The target is a PaaI family thioesterase from Sphingomonadales: MAITLSPYARTMGFETSRDAEGHLLMTMPYSIAMRGRPGFVHGGALAGLLETVAYATLSEALGSDDKAVVKPINVTVSFMRGATEQLTYARATIERLGRRVANVEAIAWQDDPEKPVAVAQMNVMLSR

The starting binder is an antibody Fv: VH: EVQLVESGGGLVQPGGSLRLSCAASGFTDYTRRTNWVRQAPGKGLEWVGQIKKIFNDETTHYAESVKGRFTISRDDSKNSLYLQMNSLKTEDTAVYYCARGFLIFSSMRYWGQGTTVTVSS VL: DIVMTQTPLSLSVTPGQPASISCKSSQSLVRINGRTYLNWVLQKPGQSPQRLIYEVSNRSSGVPDRFSGSGSGTDFTLKISRVEAEDVGVYYCMQTLNGVTFGQGTKLEIK

The predicted pose of the binder on its target:
Amino acid sequence: MAITLSPYARTMGFETSRDAEGHLLMTMPYSIAMRGRPGFVHGGALAGLLETVAYATLSEALGSDDKAVVKPINVTVSFMRGATEQLTYARATIERLGRRVANVEAIAWQDDPEKPVAVAQMNVMLSR
Amino acid sequence: EVQLVESGGGLVQPGGSLRLSCAASGFTDYTRRTNWVRQAPGKGLEWVGQIKKIFNDETTHYAESVKGRFTISRDDSKNSLYLQMNSLKTEDTAVYYCARGFLIFSSMRYWGQGTTVTVSS
Amino acid sequence: DIVMTQTPLSLSVTPGQPASISCKSSQSLVRINGRTYLNWVLQKPGQSPQRLIYEVSNRSSGVPDRFSGSGSGTDFTLKISRVEAEDVGVYYCMQTLNGVTFGQGTKLEIK
């Protein structure tokens, strides 16, 4: 199923691809617009990437027949280490999928997915 | 650098109690999913239990062999996890490990060195 | 409870030869978005366990490419293309879908 990116995701240059197992992988290129302190990506850009990959992963799991609108209830982001001026990768998994609420977890990394730059846990509303 | 260090093991008589500690460093997302795993002498790995935080909800789950006798708790101010073991039996003799990751798809990535508990008369 | 069954429980392998370990789960390890939470763990003599493989086939950092994982649903395999002396230890499959459950372990020795 093709993933439709939000205007925000397109503006930030987020791209979708598939990992070796066929699961959604999202990339965020570096640009000066997302610069935080010198040499590093702004935490807001990382949070946006984590939220976007979470929504995309959830949309894919729901399928094209489901008309749910995905809206955040809350997001907790933990910044593990500084993200440098390079590509950032992200993936997500669904912890729980109910009729009206889903829990989604996301991770962002640059060099090694086992050494993430940021992680997030999200509680989202499925509005129909 | 991620590091997990268990402590608090020792010799205890059957029916006694002991509290193990797991100190974590290098995690900013402390104790979201941490497991206790044990290994009796000459035996394989056996899961003991886990503590999991989803948003503000904190839940614990235990293997049937320890349910009602063992309790997992945490102290965020010390980046530490505890395993309170009560009503100890000789079959609880083992090396106890804590193990964790950041989220479910990195679960059990990091393991401590283990701490030894011996339950005998 | 999800039961994990490993075969064989013991392997003796000539250096340079391949090895294969099978793991079977009592129920599917596939989660909502299609990811499969089957892992492989190695415990070398005198050491703490270390994760080798996560999500069926992904090698943890530092794990040599002679290790590979495969399988789906309930049937999984760990392969070592060419066994080396440093590969000695006990190999466990491990599910992390619902709690954690280990297989019985497969002891690998060099003959």
């Amino acid at each position: 199923m093709a993933i439709t990116l939000s205007p925000y995701a397109r503006t930030m240059g987020f791209e979708t691809s598939r990992d070796a197992e066929g699961h959604l992988l999202m990339t965020m290129p570096y640009s000066i617009a997302m610069r935080g302190r010198p040499g590093f990506v702004h935490g807001g850009a990382l949070a946006g990437l984590l939220e976007t990959v979470a929504y995309a992963t959830l949309s894919e799991a729901l399928g094209s027949d489901d008309k749910a609108v995905v809206k955040p209830i809350n997001v907790t982001v933990s910044f593990m280490r500084g993200a440098t001026e390079q590509l950032t990768y992200a993936r997500a998994t669904i912890e729980r999928l109910g009729r009206r609420v889903a829990n989604v977890e996301a991770i962002a990394w640059q060099d090694d997915p086992e050494k993430p730059v940021a992680v997030a846990q999200m509680n989202v509303m499925l509005s129909r | 650098e991620v590091q997990l260090v268990e402590s608090g093991g020792g010799l205890v008589q059957p029916g006694g109690s002991l509290r193990l500690s797991c100190a974590a460093s290098g995690f900013t997302d402390y104790t979201r999913r941490t497991n206790w795993v044990r290994q009796a002498p000459g035996k394989g790995l056996e899961w003991v239990g886990q503590i999991k935080k989803i948003f503000n909800d904190e839940t614990t789950h235990y293997a049937e062999s320890v349910k009602g006798r063992f309790t997992i708790s945490r102290d965020d101010s010390k980046n530490s996890l505890y395993l309170q073991m009560n009503s100890l039996k000789t079959e609880d003799t083992a090396v106890y490990y804590c193990a964790r990751g950041f989220l479910i798809f990195s679960s059990m990535r990091y393991w401590g060195q283990g701490t030894t508990v011996t339950v005998s008369s | 409870d999800i039961v994990m069954t490993q075969t064989p429980l013991s392997l003796s392998v000539t250096p340079g030869q391949p090895a294969s370990i099978s793991c079977k789960s009592s129920q599917s390890l596939v989660r909502i978005n299609g990811r499969t939470y089957l892992n492989w763990v190695l415990q070398k003599p005198g050491q703490s366990p270390q994760r080798l493989i996560y999500e069926v086939s992904n090698r943890s950092s530092g794990v040599p490419d002679r290790f590979s994982g495969s399988g789906s649903g309930t049937d999984f395999t760990l392969k070592i293309s060419r066994v080396e002396a440093e590969d000695v230890g006990v190999y466990y499959c491990m599910q992390t879908l619902n709690g954690v459950t280990f297989g019985q372990g497969t002891k690998l020795e060099i003959k």

The site lies mostly on the target's strands, where acidic E95 and E105 and basic R91 mix with nonpolar I94, L97 and I107. Loops add M80, E114 and P116. Binder residues are marked VH or VL, unmarked residues belong to the target, and numbering is sequential along each chain. All structures and binding effects here are computed, not measured.

Could three VH mutations, F to R at position 102, L to Y at 103 and F to D at 105, give a tighter hold? In this CDR-H3 loop, VH F102 rests on M80 and P116, VH L103 on E105, A106 and V119, and VH F105 on R91, T93, A106 and I107.

No, the predicted hold is far looser, and no reliable pose emerges. Charged and polar groups probably suit these packing sites poorly, though no single mutation can be blamed. The starting design remains the parent, the best so far.

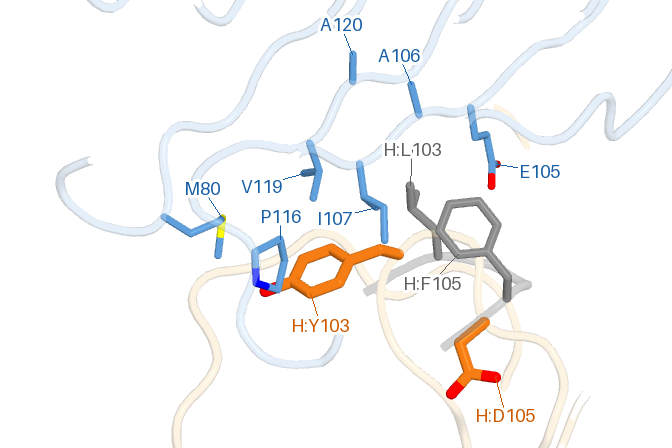
VH L to Y at 103 and F to D at 105 near E105, I107 and V119, with old side chains gray, new ones orange and target residues blue. Dashes in these pictures mark polar contacts in a single prediction; the text counts only contacts that most of the models share.

What does F to L at VH position 102 do to the interaction, given that the ring touches M80 and P116?

Nothing notable is predicted, and the parent stays. Leucine keeps P116 but not M80. Elsewhere, VH L103 reaches I107 and the VL G34 backbone bonds to H23, while VL R31 loses its salt bridge to E95. The ring seems dispensable.

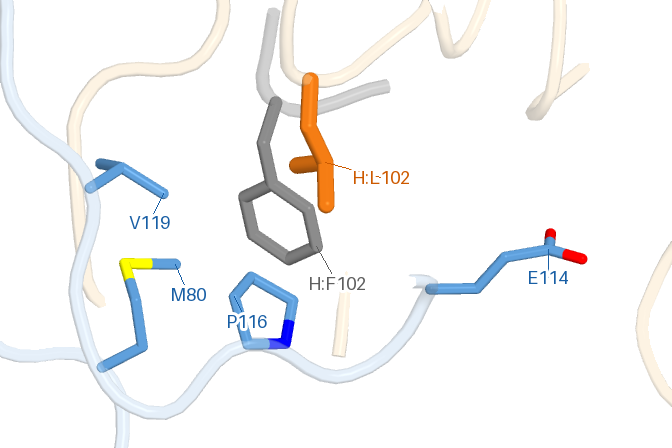
VH F to L at 102, beside M80 and P116.

What consequence does I to V at VL position 32 have, where isoleucine lies against I94 and L97?

Predicted binding becomes weaker, and the variant's placement is uncertain. Valine is one carbon smaller and may fill this nonpolar patch less well.

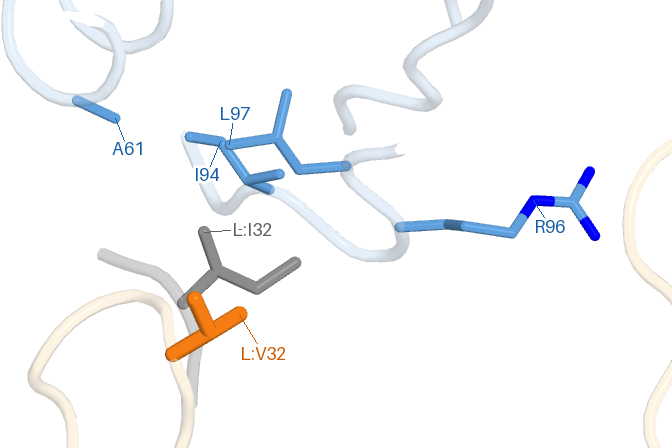
VL I to V at 32, with I94 and L97.

Could I to L at VH position 54, F to I at VH 55 and S to Y at VL 61 tighten the hold? VH I54 touches E95, VH F55 spreads over N74, Q121, M122 and N123, and VL S61 hydrogen-bonds to D112 and, through its backbone, E114.

No, the modelled hold is much looser. Losing the broad ring or crowding the serine's site could be responsible, but there is no dependable pose to consult.

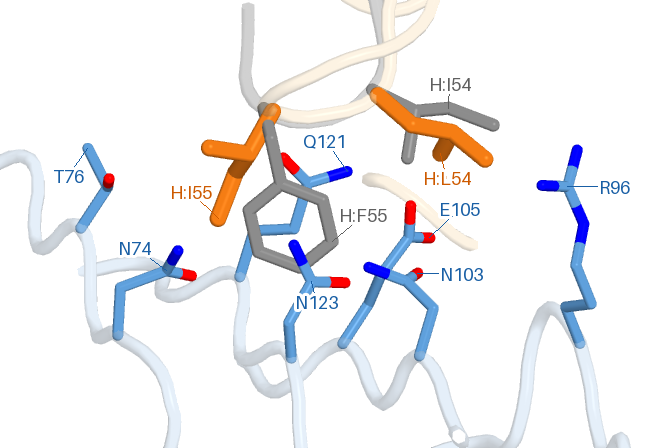
VH I to L at 54 and F to I at 55, near N74, N103, Q121 and N123.

What do R to D at VH position 33, K to Y at VH 53 and I to M at VL 32 do together? VH R33 forms salt bridges with E95 and E105, VH K53 grazes Q121, and VL I32 meets I94 and L97.

They loosen the computed interaction and leave the pose unresolved. An acid facing two glutamates is a plausible cause, though the other mutations may contribute.

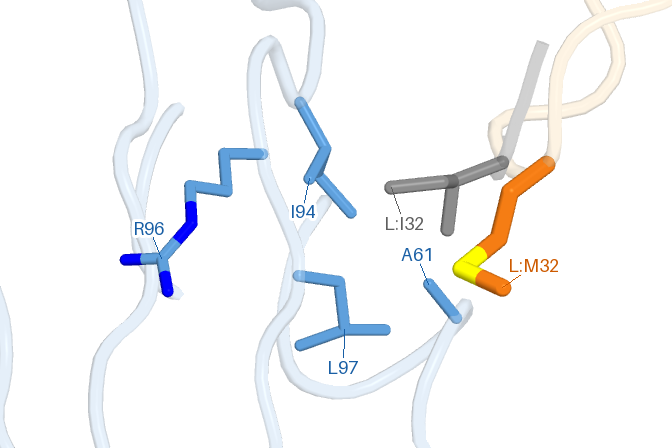
VL I to M at 32, near I94 and L97.

How does binding respond to R to Y at VH position 33 alone, replacing the arginine paired with E95 and E105?

It is predicted to weaken, again without a trustworthy pose. Neither tyrosine nor aspartate supplies a positive charge, which is probably what these glutamates favor.

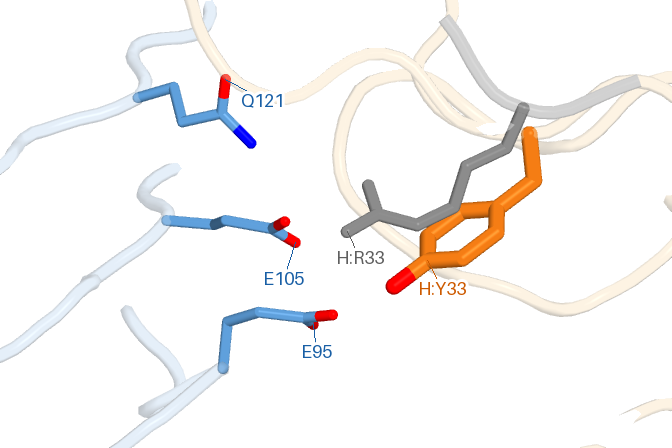
VH R to Y at 33, with the variant laid onto the parent's pose beside E95 and E105.

Could N to D at VL position 33 give a tighter hold? The asparagine only brushes H23, A92, T93 and I94.

Yes, the predicted hold is far tighter, and this variant becomes the parent. Aspartate settles against T93 and I94, hydrogen-bonding to T93 and the I94 backbone, while VH R32 gains contact with Q121. Although similar in size to asparagine, aspartate accepts hydrogen bonds at both tips, which likely suits the donors on this strand.

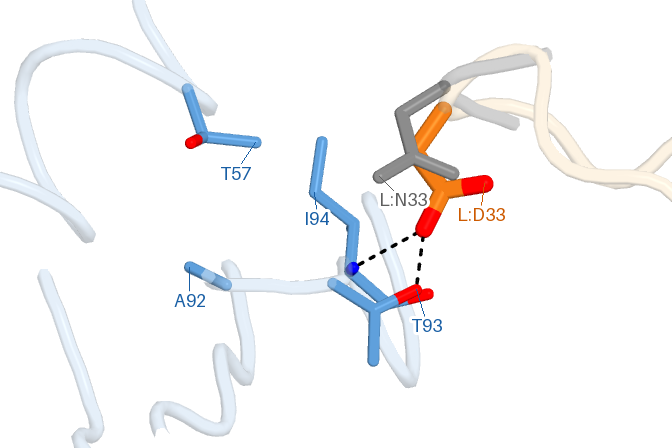
VL N to D at 33, with A92, T93 and I94.

What do F to L at VH position 102, I to M at VH 104 and R to Y at VL 35 do to the interaction? VH F102 touches M80 and P116, while VH I104 touches T93 and bonds to E105 through its backbone. VL R35 pairs with D19, leans on H23 and bonds to the A92 backbone, but sits near the like charge of R91.

They tighten the modelled interaction, and all three pass into the new parent. Leucine keeps P116, and methionine lies against E95 while retaining the backbone bond. Tyrosine covers H23, R91 and T93 and hydrogen-bonds to R91. VH R32 no longer rests on Q121. Relieving repulsion at R91 plausibly helps, but methionine may share the credit; leucine alone made little difference earlier.

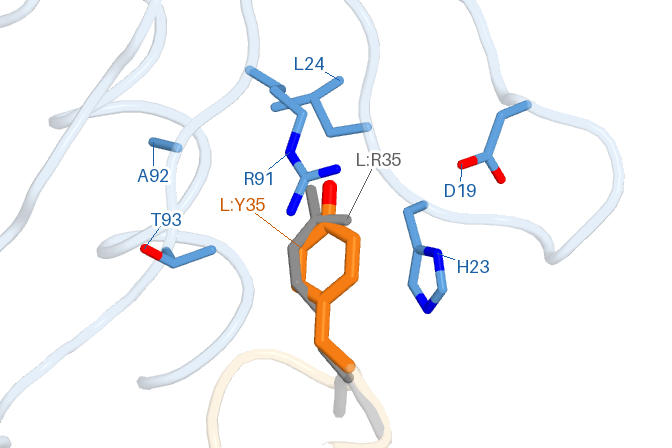
VL R to Y at 35, among D19, H23, R91 and T93.

What consequence does Y to H at VL position 35 have, where tyrosine contacts H23, R91 and T93?

Computed binding becomes weaker, so tyrosine stays. Histidine hydrogen-bonds to H23 and R91 and still touches T93, but no longer lies against R91. The larger ring's packing seems worth more than an extra hydrogen bond.

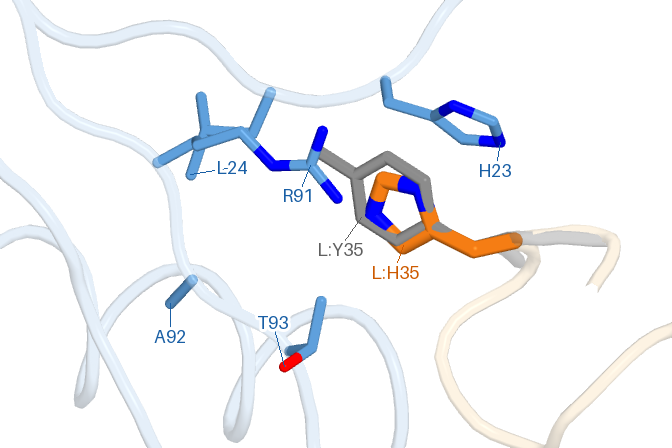
VL Y to H at 35, beside H23, R91 and T93.

Could R to V at VL position 31 improve the hold? The arginine hydrogen-bonds to the backbone of I94 and E95.

No, the expected hold is far looser. Valine finds no lasting contact, and VH I54 loses touch with N103. A short nonpolar side chain has neither the reach nor the donors for those bonds, which likely explains the loss.

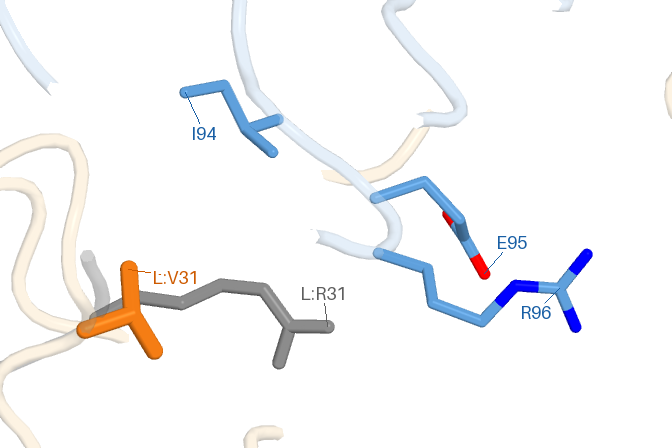
VL R to V at 31, near I94, E95 and R96.

What does D to L at VL position 33 do to the interaction? The aspartate sits on T93 and I94 and bonds to the I94 backbone.

It greatly loosens the predicted interaction. Leucine contacts E60 and A61 instead. VL I32 gains A61 and VL Y35 bonds to the A92 backbone, but the bonds from VL G34 to H23 and VL Y35 to R91 disappear. Aspartate appears to position the surrounding CDR-L1 loop as well.

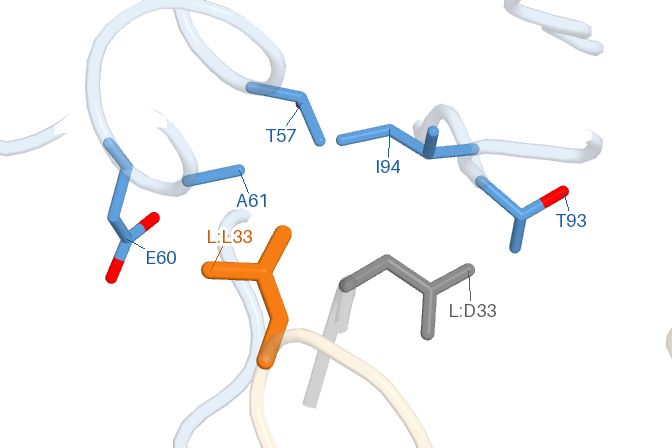
VL D to L at 33, with E60, A61, T93 and I94.

What follows for binding from Y to K at VH position 30, D to K at VH 57 and Y to N at VL 35? VH Y30 rests on S78, M80 and V119, VH D57 skims R96, and VL Y35 covers H23, R91 and T93.

Modelled binding becomes weaker. Neither lysine makes a stable contact. Asparagine touches H23 and bonds to R91 and the A92 backbone, but gives up packing against R91 and T93. Among other shifts, VH M104 loses its backbone bond to E105. This fits a preference for tyrosine at VL 35 without isolating it.

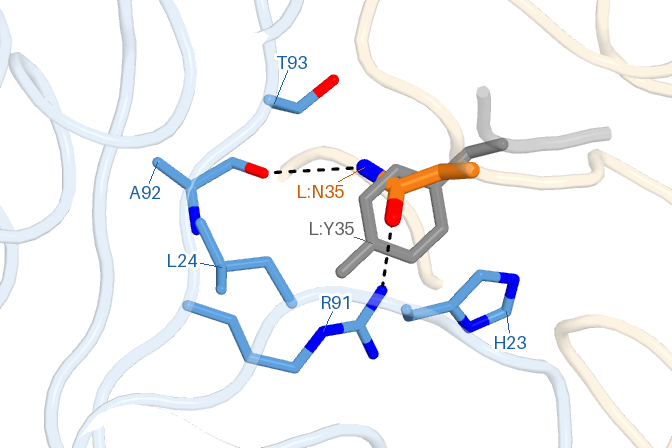
VL Y to N at 35, near H23, R91 and A92.

Could Y to F at VH position 30, where tyrosine meets S78, M80 and V119, give a tighter hold?

No, the predicted hold stays similar, and the parent is kept. Phenylalanine has no consistent contact with the target, suggesting that the tyrosine's packing contributes little.

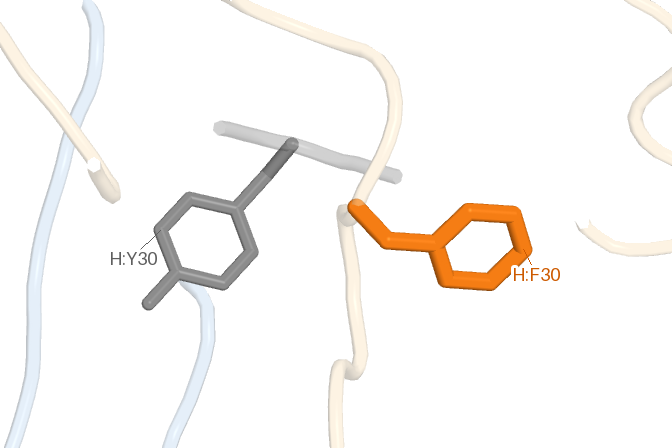
VH Y to F at 30, with the parent laid onto the variant's pose and no target residue close enough to draw.

What does K to N at VH position 52 do, given the lysine's salt bridge to E95?

Nothing notable; the computed interaction holds, and the parent stays. Asparagine hydrogen-bonds to E95, while VH R33 loses its bridge to E105. A neutral polar partner apparently suffices here.

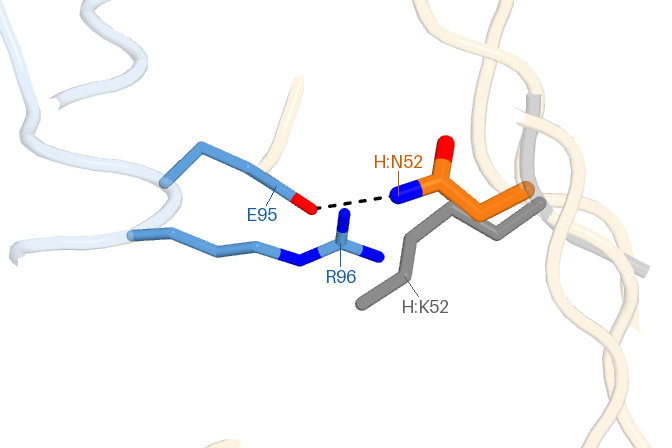
VH K to N at 52, beside E95 and R96.

The best design, predicted to bind far better than the start, carries F to L at VH 102, I to M at VH 104, N to D at VL 33 and R to Y at VL 35: VH: EVQLVESGGGLVQPGGSLRLSCAASGFTDYTRRTNWVRQAPGKGLEWVGQIKKIFNDETTHYAESVKGRFTISRDDSKNSLYLQMNSLKTEDTAVYYCARGLLMFSSMRYWGQGTTVTVSS VL: DIVMTQTPLSLSVTPGQPASISCKSSQSLVRIDGYTYLNWVLQKPGQSPQRLIYEVSNRSSGVPDRFSGSGSGTDFTLKISRVEAEDVGVYYCMQTLNGVTFGQGTKLEIK

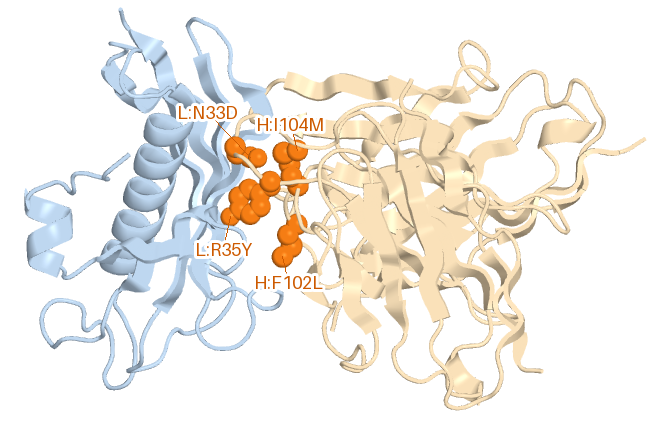
The final complex, with the target pale blue, the binder pale orange and the mutated side chains as orange spheres.

The predictions favor a CDR-L1 loop fitted closely to the target strand from R91 to L97. That means arginine at VL 31 and aspartate at VL 33 to hydrogen-bond with its backbone, isoleucine at VL 32 against I94 and L97, and tyrosine at VL 35 across H23, R91 and T93. They also favor a positive charge at VH 33 facing E95 and E105. On the weaker evidence of combined mutations, they support phenylalanine at VH 55 and 105, nonpolar side chains at VH 54, 103 and 104, and serine at VL 61. VH 30, 52 and 102 allow some latitude. The changes to avoid are making VL 31 or 33 nonpolar, shrinking VL 32 or 35, removing the charge at VH 33 and, probably, putting charges into the nonpolar stretch of CDR-H3.